The site on this CHAD domain-containing protein from Deinococcus poses a mixed chemical problem. Its helices present greasy side chains among acidic and basic ones, so a binder must cover nonpolar surface without stranding charges away from water. The binder here is a 66-residue minibinder. Every structure and binding effect described is computed, not measured.

Target sequence: MATRTSPEKKLQKLWPKLTAGDPKAVHEARKLTRRASAELAASGAPKSARRAWRDLRRAAAALRDHDVAGDHIAAALEEAGRPPGEVAGFRADWAARRAELLAQTEWPPPPQGALRPDDFGQRVRKALRREARDLLDEAPRVLRARRAETWHDWRKRLKHYRYILELQDKAPAVLTDTLDALGRMQDAEVVRTLLTEQGLVPGQREELQKREKDARLASQARVRELWPELKQHLKAQRKAGVK

Starting binder: MKTKMELIDIFFEISRYFSEKGNLRLFTNAGFLFVFLWDYYFNGGKKDYDDDDFDDYDDFLDELDL

In silico complex, binder last:
Amino acid sequence: MATRTSPEKKLQKLWPKLTAGDPKAVHEARKLTRRASAELAASGAPKSARRAWRDLRRAAAALRDHDVAGDHIAAALEEAGRPPGEVAGFRADWAARRAELLAQTEWPPPPQGALRPDDFGQRVRKALRREARDLLDEAPRVLRARRAETWHDWRKRLKHYRYILELQDKAPAVLTDTLDALGRMQDAEVVRTLLTEQGLVPGQREELQKREKDARLASQARVRELWPELKQHLKAQRKAGVK
Amino acid sequence: MKTKMELIDIFFEISRYFSEKGNLRLFTNAGFLFVFLWDYYFNGGKKDYDDDDFDDYDDFLDELDL
Repeated sequence: MATRTSPEKKLQKLWPKLTAGDPKAVHEARKLTRRASAELAASGAPKSARRAWRDLRRAAAALRDHDVAGDHIAAALEEAGRPPGEVAGFRADWAARRAELLAQTEWPPPPQGALRPDDFGQRVRKALRREARDLLDEAPRVLRARRAETWHDWRKRLKHYRYILELQDKAPAVLTDTLDALGRMQDAEVVRTLLTEQGLVPGQREELQKREKDARLASQARVRELWPELKQHLKAQRKAGVK
Repeated sequence: MKTKMELIDIFFEISRYFSEKGNLRLFTNAGFLFVFLWDYYFNGGKKDYDDDDFDDYDDFLDELDL
């Protein structure tokens, strides 16, 4: 088979800079692992092959999270008007912690290549049909569920569907809008849990809890508002390969 | 969070605690939790980082059992 730049070959080129902790290489490797995982899932590859790419993604996660957090915190400090010396001090401290984090990073063996089968396009369409069917079957229970976990599990499955779809197409706006609303709902539940179970934000607890409940309910209402159009998209995907 | 200064103050308190414990993973997680809360309260819940970070964000939240 002709070798366009395979995930394995791209990773091989990245590997020296990645293991040295280069921020751009870390970001690129994580993007590559997401693409490889989606391709393997769509083609029905064994869990062990998918797990190898996930293990690499997870090995790089802390460095990437650290880099993203550092950039955003520094920007937040500047936006809040903190003295430039304080921002520089934060950046220096954050960089020192990054060096320690890199030193503790345990890189797995580089994941070995997965061949795209000759019928990859058919496998992607079959995977989309299966995922669309399952999402459709679950939706009535999810959309009336009281438990945030039920909504969160469905969100993760819908996100998986999006990644497979994006191997061939651009995700429709209704799909991305639904995922955004589900994300806002999960965000509100995380904040509510922090207020009630972790004690991280103690003052004005009752008012904040009401605010987070209202935010969750508004997000659920938005998902239900989007559902008729999302449902039509999923139905179309479920039927696309029946011919 | 009512003010940006309150969230910043909370972040530094949490960061000092985890730094003193020597747990680099929790220290980084505190940083990402700050970004999460900042976006939630002050950026309309919009995430200003790409989809790759979203995937790890969901895994991060699941690991926190939140």

Each round mutates the binder and compares the result with the parent, the best design so far.

Does binding improve with valine in place of Lys4, tryptophan in place of Phe32, phenylalanine in place of Val35 and valine in place of Asp51? No, predicted binding declines sharply. In the parent, Lys4 and Asp51 form salt bridges with target Glu79 and Arg162, which valine cannot do. Positions 32 and 35 already touch the target, so larger rings may crowd it. The variant has no reliable pose, and no single mutation can be blamed.

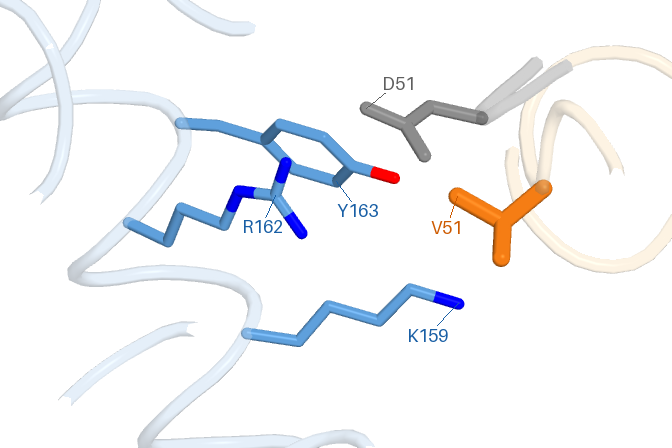
Valine (orange) in place of Asp51 (gray), laid onto the parent's pose, with target Lys159, Arg162 and Tyr163 in blue. The close-ups each come from a single predicted structure, whose polar contacts are dashed; some don't hold up in repeat predictions, and the text doesn't count them.

Is the binder better or worse with phenylalanine in place of Ile14, histidine in place of Phe32, serine in place of Phe36 and glutamine in place of Asp52? Worse, by prediction, and its placement is uncertain. The parent's Phe36 lies against target Asp187, Val190 and Val191, and its Asp52 pairs with target Arg34. Giving up that ring and that charge may both contribute.

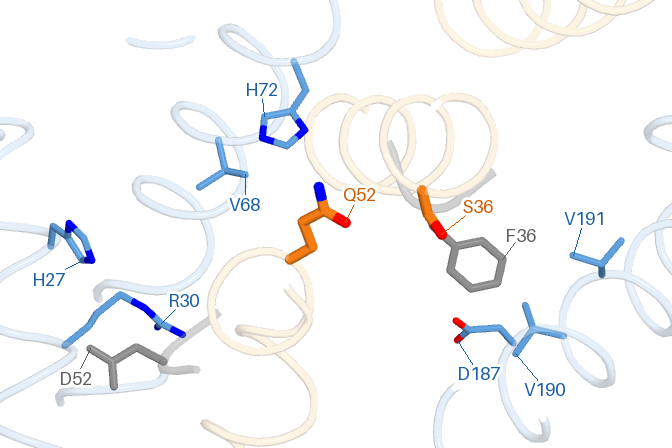
Glutamine in place of Asp52 and serine in place of Phe36, laid onto the parent's pose, with target residues including Arg30, His72, Asp187 and Val190.

Would leucine in place of Ile10 make the binder better? Probably not; predicted binding looks unchanged. Isoleucine grazes target Val201, while leucine rests against target Leu200. Trading similar greasy side chains along this target loop seems to matter little, and Ile10 stays.

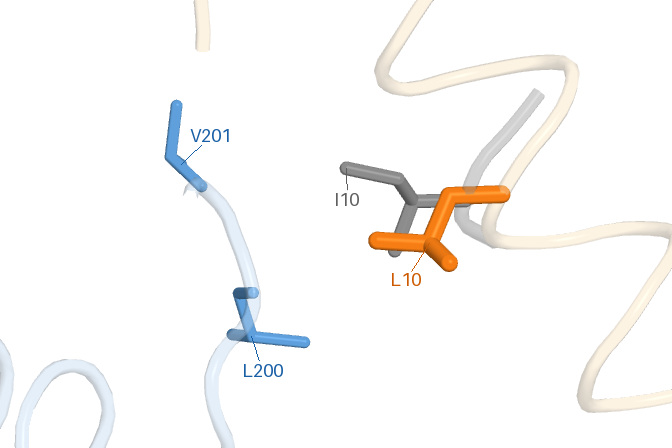
Leucine in place of Ile10, with target Leu200 and Val201.

Does isoleucine in place of Asp55 strengthen the binder's hold? No, modelled binding stays roughly where it was. The aspartate's salt bridge to target Lys159 and hydrogen bond to target Tyr163 give way to faint contact with target Arg30 and Asp65. Binder Asp51 takes over the bridge, which may offset the loss. The parent is retained.

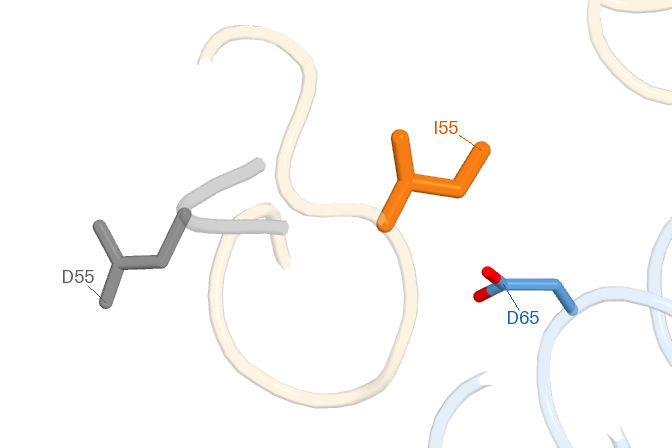
Isoleucine in place of Asp55, with the parent laid onto the new pose near target Asp65.

Does binding improve with valine in place of Phe34? No, it is predicted to decline. The parent's ring, on the second helix, covers target Ile73 and Ala76. Valine is also nonpolar but is probably too short to cover that patch, although there is no dependable pose to confirm this.

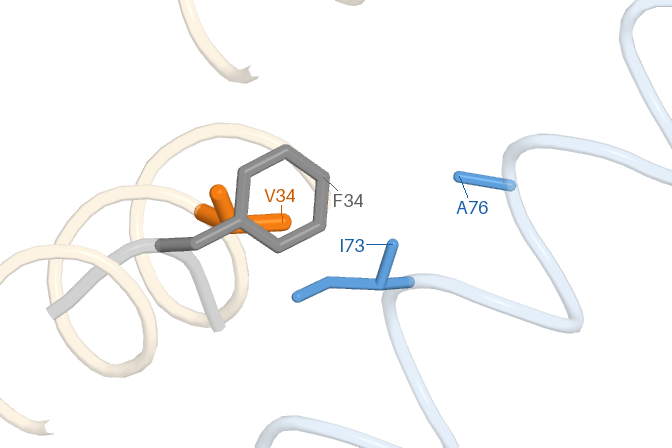
Valine in place of Phe34, with target Ile73 and Ala76.

Is the binder better or worse with tryptophan in place of Phe11, leucine in place of Ile14, phenylalanine in place of Gly31 and leucine in place of Asp39? It is computed to be worse. In the parent, Phe11 nestles among target Ile73, Phe90 and Trp94, and Gly31 lies just within reach of target Ala69, Ile73 and Trp94. Enlarging both could overfill one region, but four mutations and an unsettled pose leave the cause open.

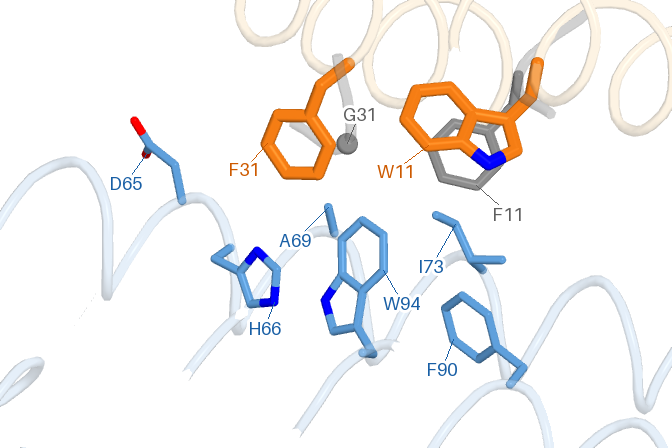
Tryptophan in place of Phe11 and phenylalanine in place of Gly31, with target residues including Ala69, Ile73, Phe90 and Trp94.

Would arginine in place of Phe36 make the binder better? Probably, yes; the predicted gain is large. Phenylalanine sets a nonpolar ring against the acidic target Asp187, as well as target Val190 and Val191. Arginine gives up the valines but stays against the aspartate and forms a salt bridge with it, while binder Lys47 loses its own bridge there. A well-placed partner for that charge is the likely benefit. Binder Trp38 and Tyr40 also gain contact with target Glu79 and Arg184, respectively. This variant becomes the parent.

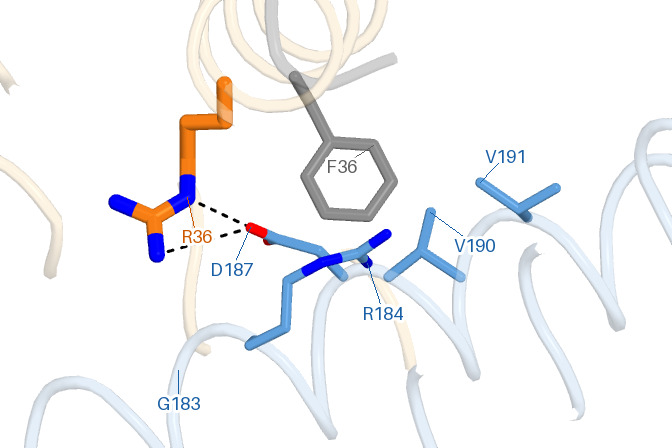
Arginine in place of Phe36, with target Gly183, Arg184, Asp187, Val190 and Val191.

Does tyrosine in place of Lys2 strengthen the hold? No, expected binding stays about level. Lysine touches target Glu207. Tyrosine keeps that contact, reaches target Leu208 and Arg211, and hydrogen bonds to the leucine's backbone. Binder Met1 loses its contact with the same leucine, so the gain may be partly an exchange. The mutation is not kept.

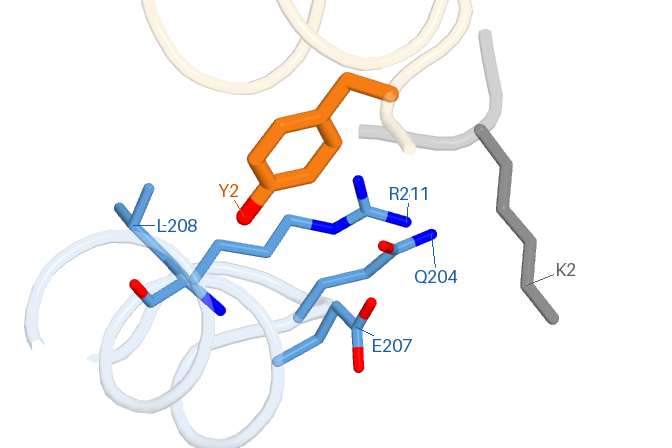
Tyrosine in place of Lys2, with target Gln204, Glu207, Leu208 and Arg211.

Does binding improve with lysine in place of Leu24? No, computed binding declines. Leucine fits against target Arg97, Glu100 and Leu101, whereas lysine only brushes target Leu101 and Gln104. Despite the nearby charges, this spot appears to reward compact nonpolar packing.

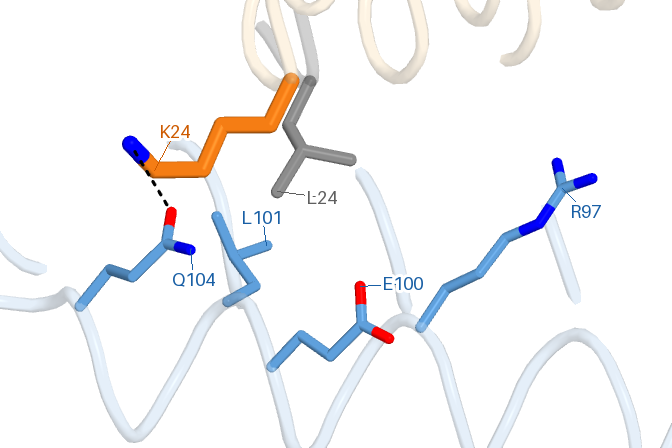
Lysine in place of Leu24, with target Arg97, Glu100, Leu101 and Gln104.

Is the binder better or worse with glutamine in place of Glu13, glutamate in place of Ile14, and phenylalanine in place of both Tyr41 and Leu61? The prediction is a worse binder. Position 13 lets go of target Val201 and Pro202, position 14 sets a charge against target Leu200, and position 41 loses its hydrogen bond to target Glu212. The new Phe61 reaches target Ser37, His160 and Tyr163, where leucine has no lasting contact. The whole pose also shifts, so the individual costs cannot be separated.

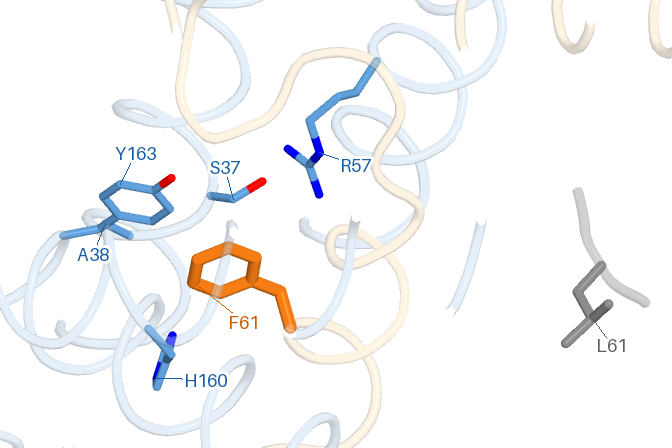
Phenylalanine in place of Leu61, with the parent laid onto the new pose near target Ser37, His160 and Tyr163.

Would valine in place of Phe32 make the binder better? Probably, yes; predicted binding improves. Phenylalanine leans on target Val68, while valine only skims target Asp65 and Ala69. Binder Phe54 now settles against target Asp65 and Val68, suggesting that the smaller side chain makes room for another part of the binder. Val32 joins Arg36 in the parent.

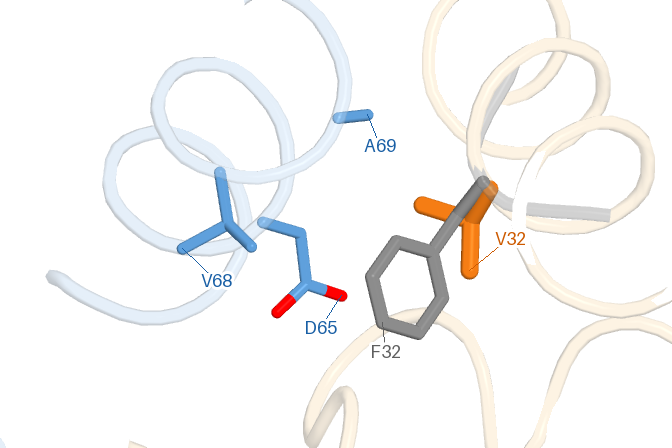
Valine in place of Phe32, with target Asp65, Val68 and Ala69.

Does tyrosine in place of Asp48 strengthen the hold? No, modelled binding is much the same. Asp48 touches target His72 and hydrogen bonds to it through the backbone, whereas tyrosine finds no consistent partner. That loop contact seems dispensable, and the parent stands.

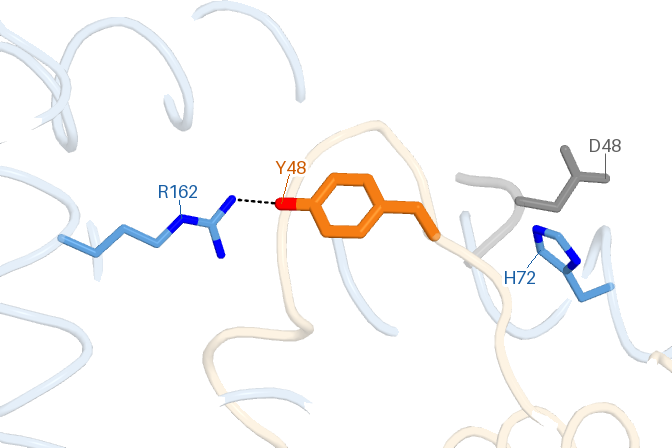
Tyrosine in place of Asp48, with target His72 and Arg162.

Does binding improve with glutamate in place of Gly31? No, predicted binding falls steeply. Glycine leaves target Ile73 and Trp94 almost untouched, while glutamate presses a charged side chain against them. Binder Phe11 loses contact with target Phe90, and target His66 loses both its packing with binder Phe27 and its hydrogen bond with binder Thr28. Crowding and charge burial are both plausible costs.

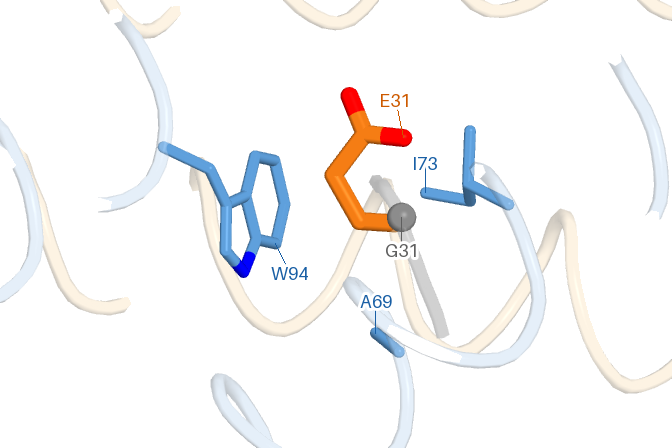
Glutamate in place of Gly31, with target Ala69, Ile73 and Trp94.

Is the binder better or worse with arginine in place of Lys4, leucine in place of Ile8, tyrosine in place of Phe11 and asparagine in place of Asp52? Neither; it is predicted to stay comparable. Position 4 trades a salt bridge with target Glu79 for contact with target Ala80. Position 8 still meets target Leu77, and position 11 keeps target Ile73 but loses target Phe90. Asparagine removes a negative charge near target Glu166. Small gains and losses may cancel, and none of these mutations is carried forward.

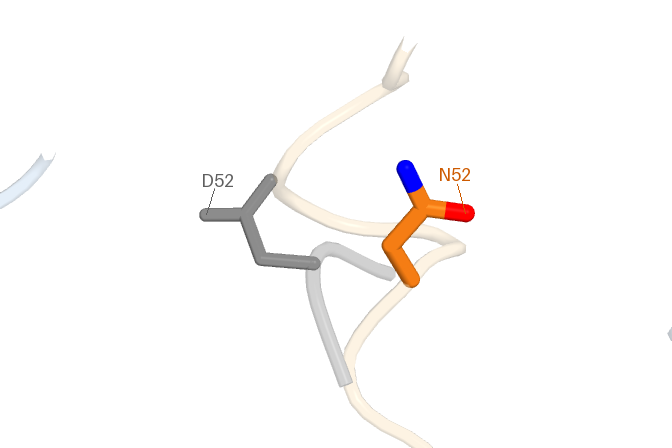
Asparagine in place of Asp52, with the parent laid onto the new pose and no target residue near enough to draw.

Would isoleucine in place of Phe12, aspartate in place of Arg36, valine in place of Asp53 and lysine in place of Asp58 make the binder better? Probably not; it looks far worse in the prediction. Asp36 finds salt bridges with target Arg184 and Arg211, but sits near the like charges of target Asp187 and Glu212. Position 58 loses its bridges to target Arg155 and Lys159, and position 12 leaves target Leu77 and Phe90. Val53 gains contact with target Val68, and the pose shifts. Both charge reversals and the lost ring are plausible causes.

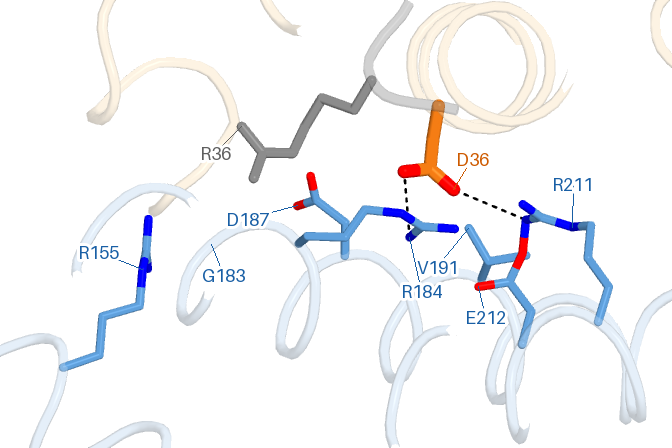
Aspartate in place of Arg36, with target residues including Arg184, Asp187, Arg211 and Glu212.

Does the hold strengthen with isoleucine in place of Lys2, alanine in place of Ile14, valine in place of Phe27 and lysine in place of the binder's Asp65? Yes, computed binding strengthens. Lys2 has no stable contact in this parent, whereas isoleucine lies against target Glu207 and Leu208. Ala14 still meets target Leu200, Val27 keeps target Trp94 and Arg97 while releasing target His66, and Lys65 just grazes target Glu149. Binder Phe11 gains contact with target Trp94, perhaps because smaller neighbors allow a closer fit. No mutation can be credited alone, and all four are kept.

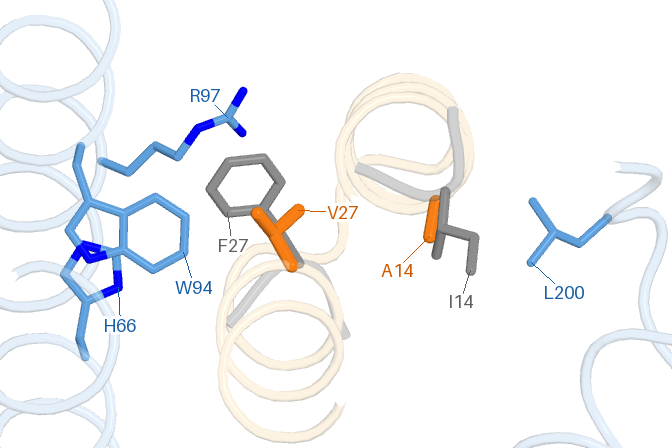
Valine in place of Phe27 and alanine in place of Ile14, with target His66, Trp94, Arg97 and Leu200.

This last variant ranks best overall. It differs from the start by carrying Ile2, Ala14, Val27, Val32, Arg36 and Lys65, and is predicted to bind far better, with a confidently modelled interface.

Final binder: MITKMELIDIFFEASRYFSEKGNLRLVTNAGVLFVRLWDYYFNGGKKDYDDDDFDDYDDFLDELKL

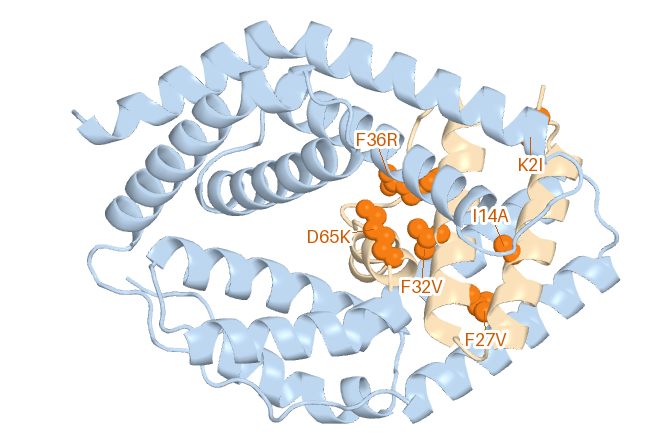
The whole final complex, with the target pale blue, the binder pale orange and the side chains that differ from the start as orange spheres.

The predictions favor a binder that covers the target's nonpolar patch around Ile73, Ala76, Leu77, Phe90 and Trp94, here using binder Ile8, Phe11, Phe12 and Phe34. Single mutations support a large nonpolar side chain at binder position 34 and leucine over lysine at 24. The clearest gain comes from arginine at 36, facing target Asp187. An acid at 58 complements target Arg155 and Lys159, though its contribution is not isolated.

They also favor restraint where the helices approach closely: glycine at binder position 31, valine over phenylalanine at 32, and possibly smaller side chains at 14 and 27. They argue against pressing charge into nonpolar surface or shortening a ring that covers it, and they give little reward for extra contacts at the edge alone.